Biochemist: How does the starting nanobody sit on its target, a quercetin dioxygenase-like cupin family protein from Sphingobacterium?

Target: MKFSKIKSTLILLLMLLSFSCKAQKNIIQREDLQHIILDQHLHQVEMQKITLKKAQKAPAHFHPCPVIGFVVEGEITFEIAGQKPKLLQSGDSFYEPKNVKILMFNNNSQIREAKFIAIYLKEDNEKSIQILDFVK

Starting design: QVQLQESGGGLVQSGGSLRLSCAASRNSSYFQLGGWYRQAPGNQRELVASIVPDDNIKYVDSVKGRFTISRDIAENTVYLQMNSLNPEDTAVYYCKGREIRGFEVVDYWGKGTQVTVSS

In silico complex, binder last:
């Protein structure tokens, strides 16, 4: 009697473990990257895949429109003026607010390219990028 | 390729005025147009005025109050109004544009327009 109940309990437990494994394989996994509230009209959305060569550094700049994106491959050092630098790795997202100075957007690797997606959220026909040191 | 075309140079007497124009052959969201430079014989090219980025108009001290930079975004054109000219303003005047290609910077220069101020 006790032996039979133990066998039935073990069989049920094994079935539950098997079902849990299959359910885990079928679950859609979601990870939040950006949640940004913008109070603007959208007229244009522009999306680019951009490659930074080995050791390539972006000039200091700002965007006359909000920009969101994510790193496809490699690593990027990202600094908004007044904030601490961040290291972005493959799969990491970023947000560049409208008219905020971007001090660094650099690939510091001496051996690998970095690639990222940039999505420009425009109200009108504004420029996508402005360089801070035009006169140099 | 972007081409820059200056116009409005010439010979003028001291105290006179000239208006320089520079038109770019195309416009894009990645192109900035808005610098004037000059080069006198035997000198290096120097900044005269810039209007880019838009909230950052700059002049070299020697032209402040006399020169005014402006632009027409719709016509992709930048202007330099030059008043109260003196012989020291004699130079070739160049306009400058800058394009960003995947964060690579490419500068474009016009061929220049001669400004000659006689005493």
């Amino acid at each position: 009697m006790k032996f039979s109940k133990i066998k039935s309990t073990l069989i049920l437990l094994l079935m539950l473990l098997s079902f849990s494994c299959k359910a885990q394989k079928n679950i859609i996994q979601r990870e939040d990257l950006q949640h940004i509230i913008l109070d603007q009209h959208l007229h244009q959305v522009e999306m680019q895949k951009i490659t930074l060569k080995k050791a390539q550094k972006a000039p200091a700049h700002f965007h006359p429109c909000p920009v969101i994106g994510f790193v496809v491959e490699g690593e990027i050092t990202f600094e908004i003026a007044g904030q601490k630098p961040k290291l972005l790795q493959s799969g990491d997202s970023f947000y560049e607010p409208k008219n905020v100075k971007i001090l660094m957007f650099n690939n510091n690797s001496q051996i690998r390219e970095a690639k990222f997606i940039a999505i420009y959220l425009k109200e009108d026909n504004e420029k996508s990028i402005q360089i801070l040191d035009f006169v140099k | 390729q972007v081409q820059l075309q200056e116009s409005g140079g010439g010979l003028v007497q001291s105290g006179g005025s000239l208006r320089l124009s520079c038109a770019a052959s195309r416009n894009s969201s990645y192109f900035q147009l808005g610098g004037w430079y000059r080069q006198a014989p035997g000198n290096q090219r120097e900044l005269v005025a810039s209007i880019v980025p838009d909230d950052n108009i700059k002049y070299v001290d020697s032209v402040k109050g006399r020169f005014t930079i402006s632009r027409d975004i719709a016509e992709n054109t930048v202007y330099l109004q030059m008043n109260s000219l003196n012989p020291e303003d004699t130079a070739v005047y160049y306009c400058k544009g800058r394009e960003i290609r995947g964060f690579e910077v490419v500068d474009y220069w016009g061929k220049g327009t001669q400004v000659t101020v006689s005493s």

Structural biologist: The structures and outcomes here are all computed, not measured. Numbering runs sequentially along each chain, without an antibody scheme. The binder's CDR1 hydrogen-bonds to target residues including E46, Q48 and K127, while CDR2 touches F62 and F134. CDR3 reaches into a largely hydrophobic pocket and, with the framework, lies against the target's C-terminal tail. This design is our first reference.

Biochemist: What does the first step, K96L/F103Y, do?

Structural biologist: Binder K96 rests on target F134 and hydrogen-bonds to its backbone. Binder F103 occupies the pocket formed by target L52, A58, P59, H61, F105, F116 and I129. Predicted binding is stronger with the pair, which enters the reference. L96 trades the backbone bond for contact with target K136, while Y103 keeps the pocket contacts and adds a hydrogen bond to H61. That bond may help, but the substitutions are not separated here.

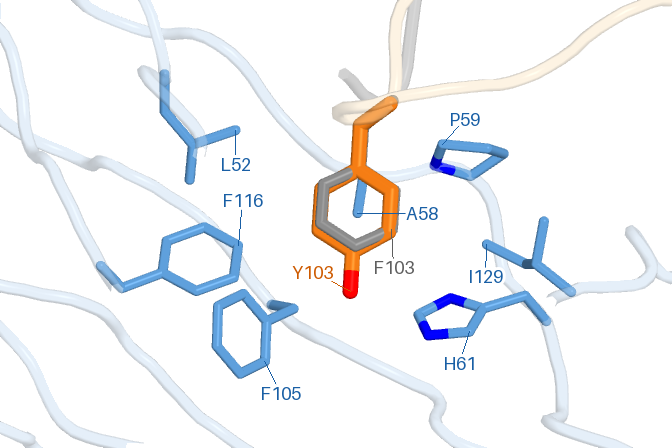
F103Y among target L52, H61, F105 and F116, with the old side chain gray, the new one orange and target residues blue. These views use one predicted model apiece and draw its polar contacts as dashes; some don't hold up in repeat predictions, and the text doesn't count them.

Biochemist: And S29A in CDR1?

Structural biologist: S29 hydrogen-bonds to target K122, touches K127 and pairs backbones with S128. Predicted binding is about the same, so serine stays. Alanine loses the K122 bond but preserves the backbone pairing, suggesting the hydroxyl is dispensable.

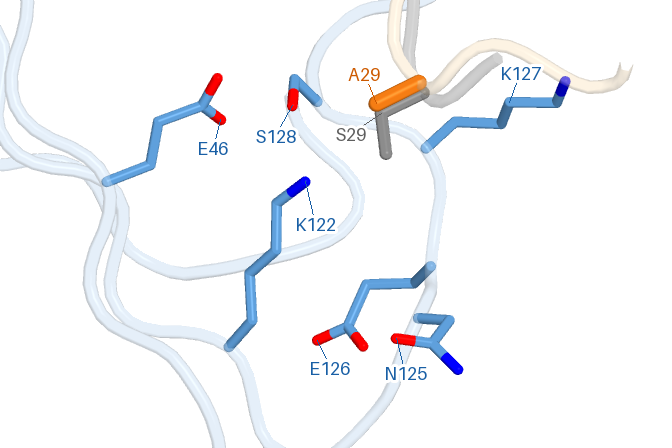
S29A near target K122, K127 and S128.

Biochemist: What about Y30I/G97R?

Structural biologist: Y30 in CDR1 hydrogen-bonds to target E46, Q48 and S128, while G97 in CDR3 just grazes F134. The variant underperforms badly in silico and is dropped. It cannot be placed reliably, so its contacts are unknown. Losing tyrosine's hydroxyl could be responsible, as could crowding an arginine into a glycine's space.

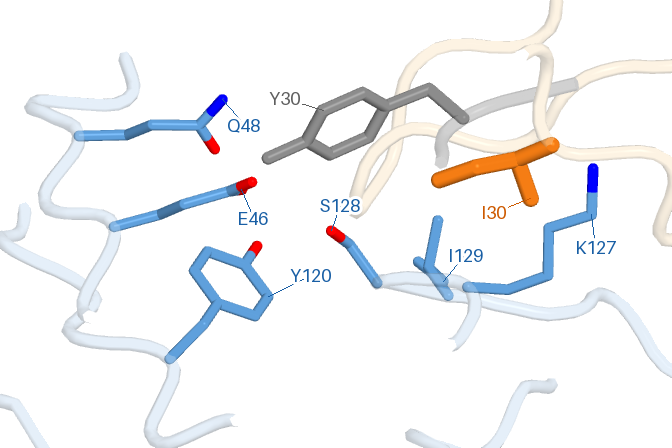
Y30I, overlaid on the earlier design's pose, near target E46, Q48 and S128.

Biochemist: How does D107Q fare?

Structural biologist: D107 in CDR3 forms a salt bridge with target K136. Predicted binding is weaker, so aspartate stays. The variant's placement is uncertain, but neutral glutamine cannot form that charge pair, which is the likely cost.

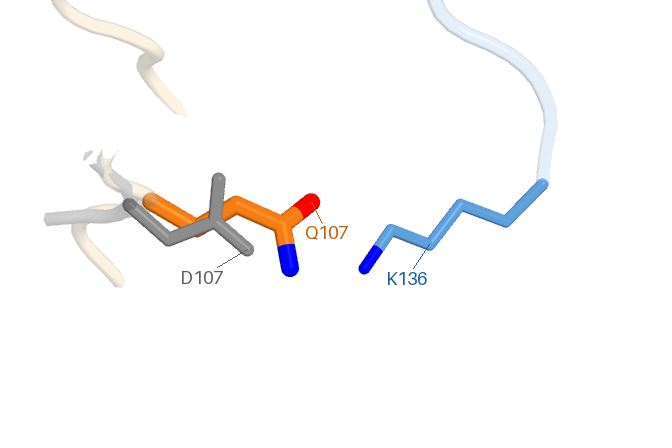
D107Q beside target K136.

Biochemist: What happens with P53Y/R98L?

Structural biologist: P53 in CDR2 touches target F62 and Q130, and R98 in CDR3 lies against F134. This pair outperforms the reference in silico and is carried forward. Y53 additionally reaches target P64 and K127, while L98 contacts both I131 and F134. Binder Q32 and S50 also gain packing against the tail. Leucine plausibly suits that nonpolar surface better than arginine, though either substitution could supply the gain.

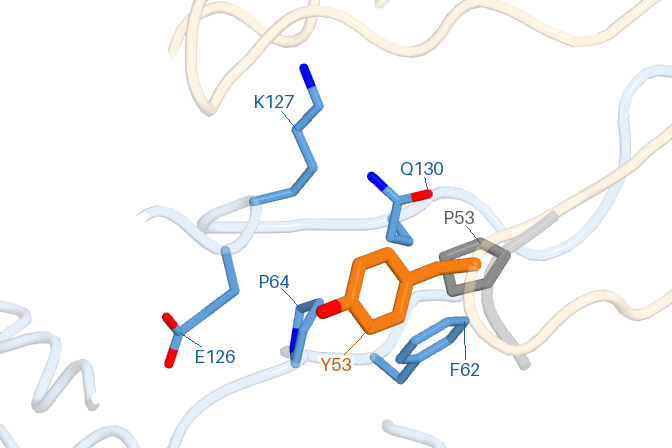
P53Y near target F62, P64, K127 and Q130, with the old binder overlaid on the new pose.

Biochemist: And changing that position again, with Y53D?

Structural biologist: Y53 spreads over target F62, P64, K127 and Q130. Predicted binding is stronger with aspartate, which joins the reference. D53 retains only the F62 contact, so the contacts do not explain the gain. The large ring appears unnecessary.

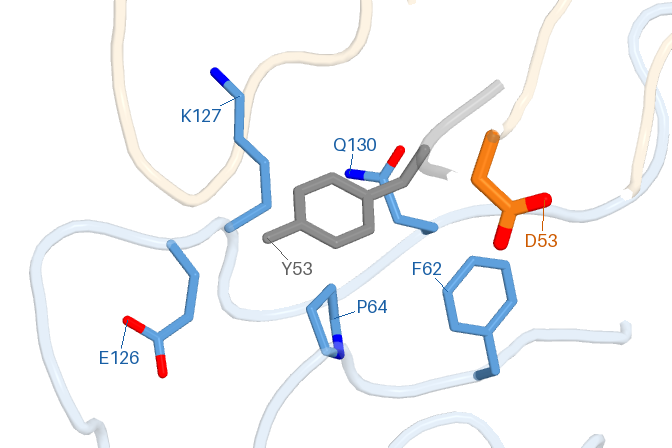
Y53D near target F62, P64, K127 and Q130.

Biochemist: What does V52T/L96I do?

Structural biologist: V52 in CDR2 nestles against target F62, L132 and F134, while L96 meets target F134 and K136. Predicted binding is far weaker, and neither substitution is kept. T52 only skims the tail, and both I96 and binder W109 lose contact with K136, despite new contacts elsewhere in CDR2. A hydroxyl may be unwelcome in the hydrophobic patch, or isoleucine's branching may fit poorly.

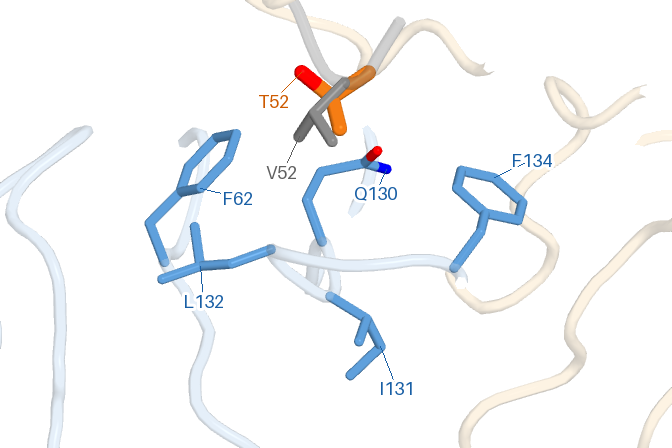
V52T near target F62, L132 and F134.

Biochemist: How about S29A/L96K?

Structural biologist: S29 bonds to target K122 and S128, and L96 sits against target F134 and K136. The variant roughly matches the reference in silico and is not adopted. A29 keeps its backbone pairing. K96 regains its bond to the F134 backbone, while binder framework residue Y37 loses its bonds to the tail, so the changes may offset each other.

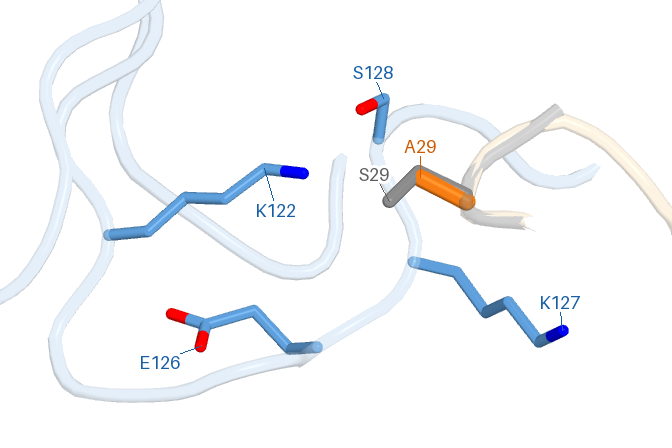
S29A beside target K122, E126, K127 and S128.

Biochemist: And L96K alone?

Structural biologist: Starting from the same leucine contacts with target F134 and K136, predicted binding is essentially unchanged, and L96 stays. Again lysine gains the backbone bond as binder Y37 loses its own, and binder L47 picks up target V135. Both arrangements seem workable. This points toward F103Y as the source of the first step's gain, although the surrounding design has since changed.

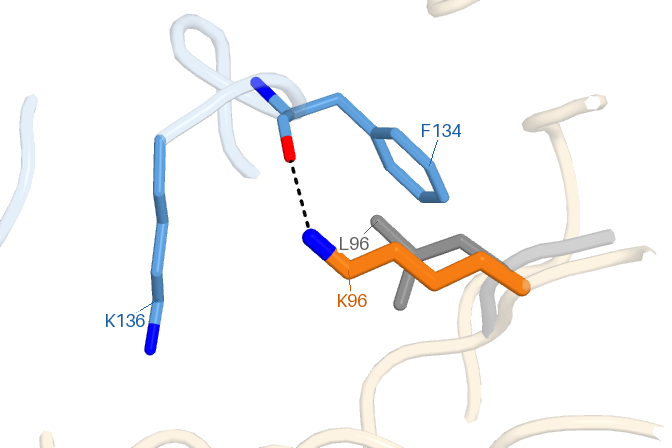
L96K beside target F134 and K136.

Biochemist: What comes of F31W?

Structural biologist: F31 in CDR1 bonds to target K127 through its own backbone. The variant performs about equally in silico, leaving the reference unchanged. W31 keeps that bond and adds no contact, while some packing elsewhere slips. A backbone interaction probably cares little which aromatic ring is attached.

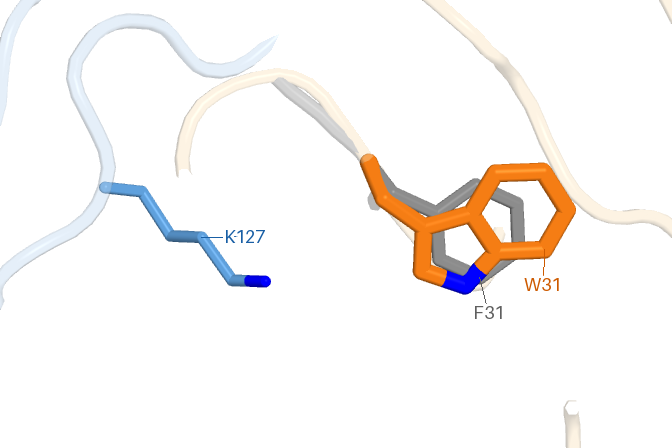
F31W near target K127.

Biochemist: And L96Y/G102D, both in CDR3?

Structural biologist: L96 contacts target F134 and K136, and G102 brushes target I50. The pair underperforms in silico and is set aside. Y96 keeps both partners, and D102 gains packing with I50 and a backbone bond to target Q56. However, binder Y30 loses its bond to S128, and Y103 its bond to H61. The added bulk or charge may shift neighboring contacts.

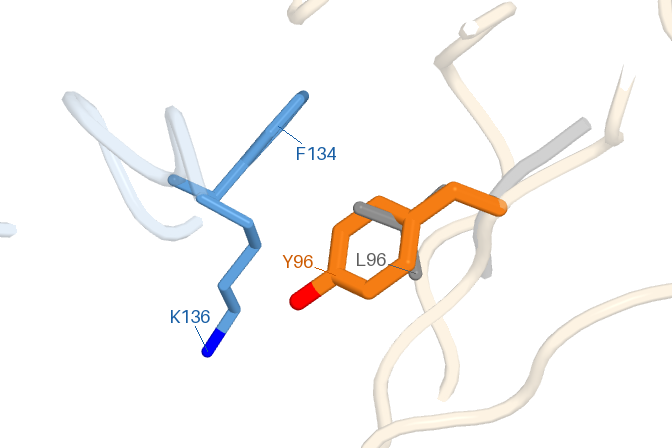
L96Y beside target F134 and K136.

Biochemist: What about L98F/Y103G?

Structural biologist: L98 lies on target I131 and F134, while Y103 fills the pocket. Predicted binding is much weaker, so the reference stands. F98 retains leucine's partners, but G103 gives up all the pocket packing for a backbone bond to target Q56. The emptied pocket is the likeliest cause, though L98F may contribute.

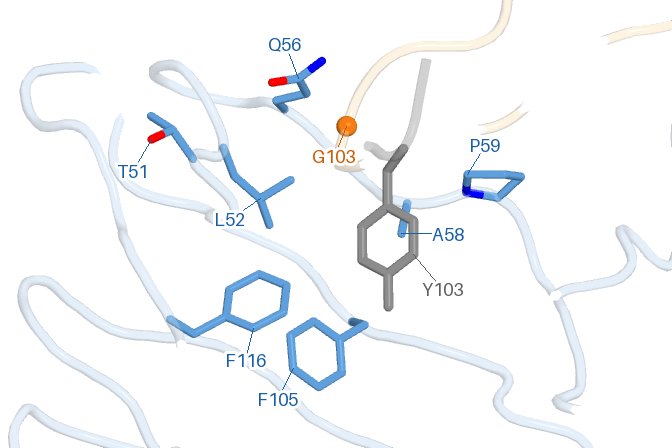
Y103G among target L52, Q56, P59, F105 and F116.

Biochemist: How does I100W turn out?

Structural biologist: I100 in CDR3 touches target I129 and I131. Predicted binding hardly moves, and isoleucine remains. Tryptophan also reaches target P59, H61 and Q130, but binder Y103 loses its H61 bond and V52 its L132 contact. The gains and losses may cancel.

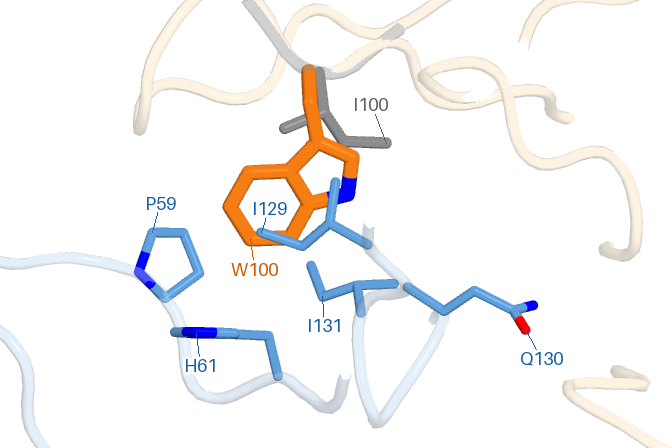
I100W near target P59, H61, I129 and I131.

Biochemist: And D53N/L98Q?

Structural biologist: D53 touches target F62, and L98 covers target I131 and F134. This step underperforms by a wide margin in silico and is discarded. Both new residues keep those partners, but binder Q32 loses its hold on I131, and Y103 its H61 bond. Polar glutamine may suit the nonpolar tail poorly, or the charge at binder position 53 may matter.

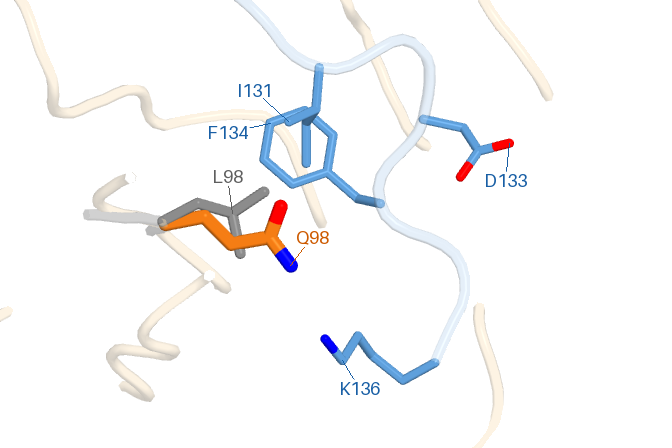
L98Q near target I131, D133 and F134.

Biochemist: What does I51M/V52Q do in CDR2?

Structural biologist: I51 scarcely reaches target F134, while V52 contacts target F62, L132 and F134. Predicted binding is weaker, and the pair is not kept. M51 remains peripheral, Q52 loses F62, and binder Q32, Y37 and L96 lose contacts with F134. As with threonine, polarity at position 52 may be the problem, but neither substitution appears alone.

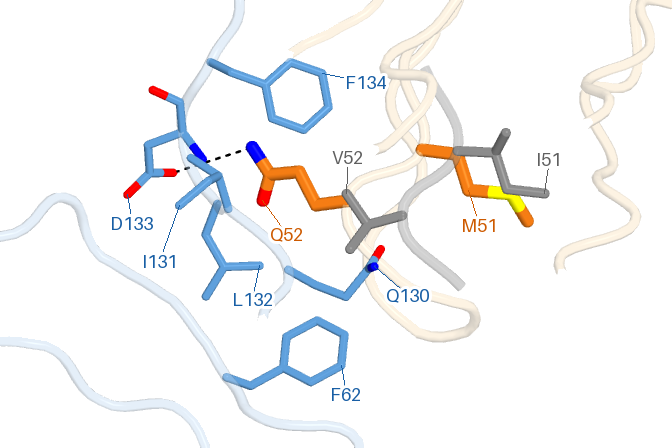
I51M/V52Q near target F62, L132 and F134.

Biochemist: Which design comes out best overall?

Structural biologist: The one carrying P53D/K96L/R98L/F103Y. Its predicted binding is far stronger than the starting design's, with moderate confidence in the modelled interface.

Final design: QVQLQESGGGLVQSGGSLRLSCAASRNSSYFQLGGWYRQAPGNQRELVASIVDDDNIKYVDSVKGRFTISRDIAENTVYLQMNSLNPEDTAVYYCLGLEIRGYEVVDYWGKGTQVTVSS

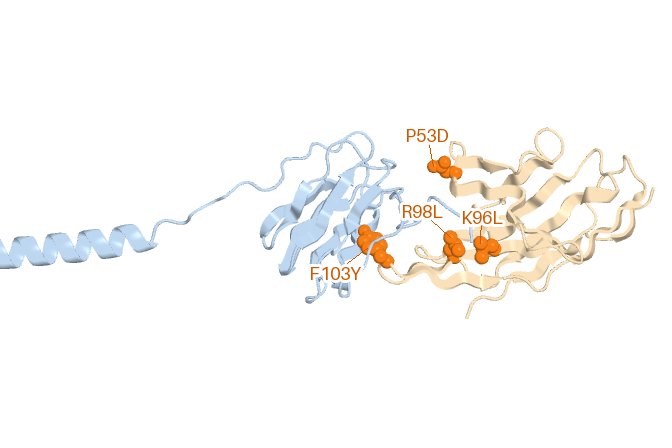
The final complex, with the target pale blue, the binder pale orange and the side chains of P53D/K96L/R98L/F103Y as orange spheres.

Biochemist: So what does this target want from a binder?

Structural biologist: The predictions favor an aromatic residue at binder position 103 to fill the pocket, with tyrosine also able to bond to target H61. They favor nonpolar side chains, binder V52 and L98, against the tail from target I131 to F134. Around these, binder Y30 supplies hydrogen bonds to target E46, Q48 and S128, and an acidic residue at 107 pairs with target K136. At binder position 53, aspartate is preferred to tyrosine.

The binder has latitude for alanine at 29, tryptophan at 31 or 100, and leucine or lysine at 96. The predictions argue against neutralizing D107 and, on the less direct evidence of paired substitutions, against removing the rings at 30 and 103 or putting polar residues at 52 and 98. Extra contacts alone do not ensure stronger predicted binding.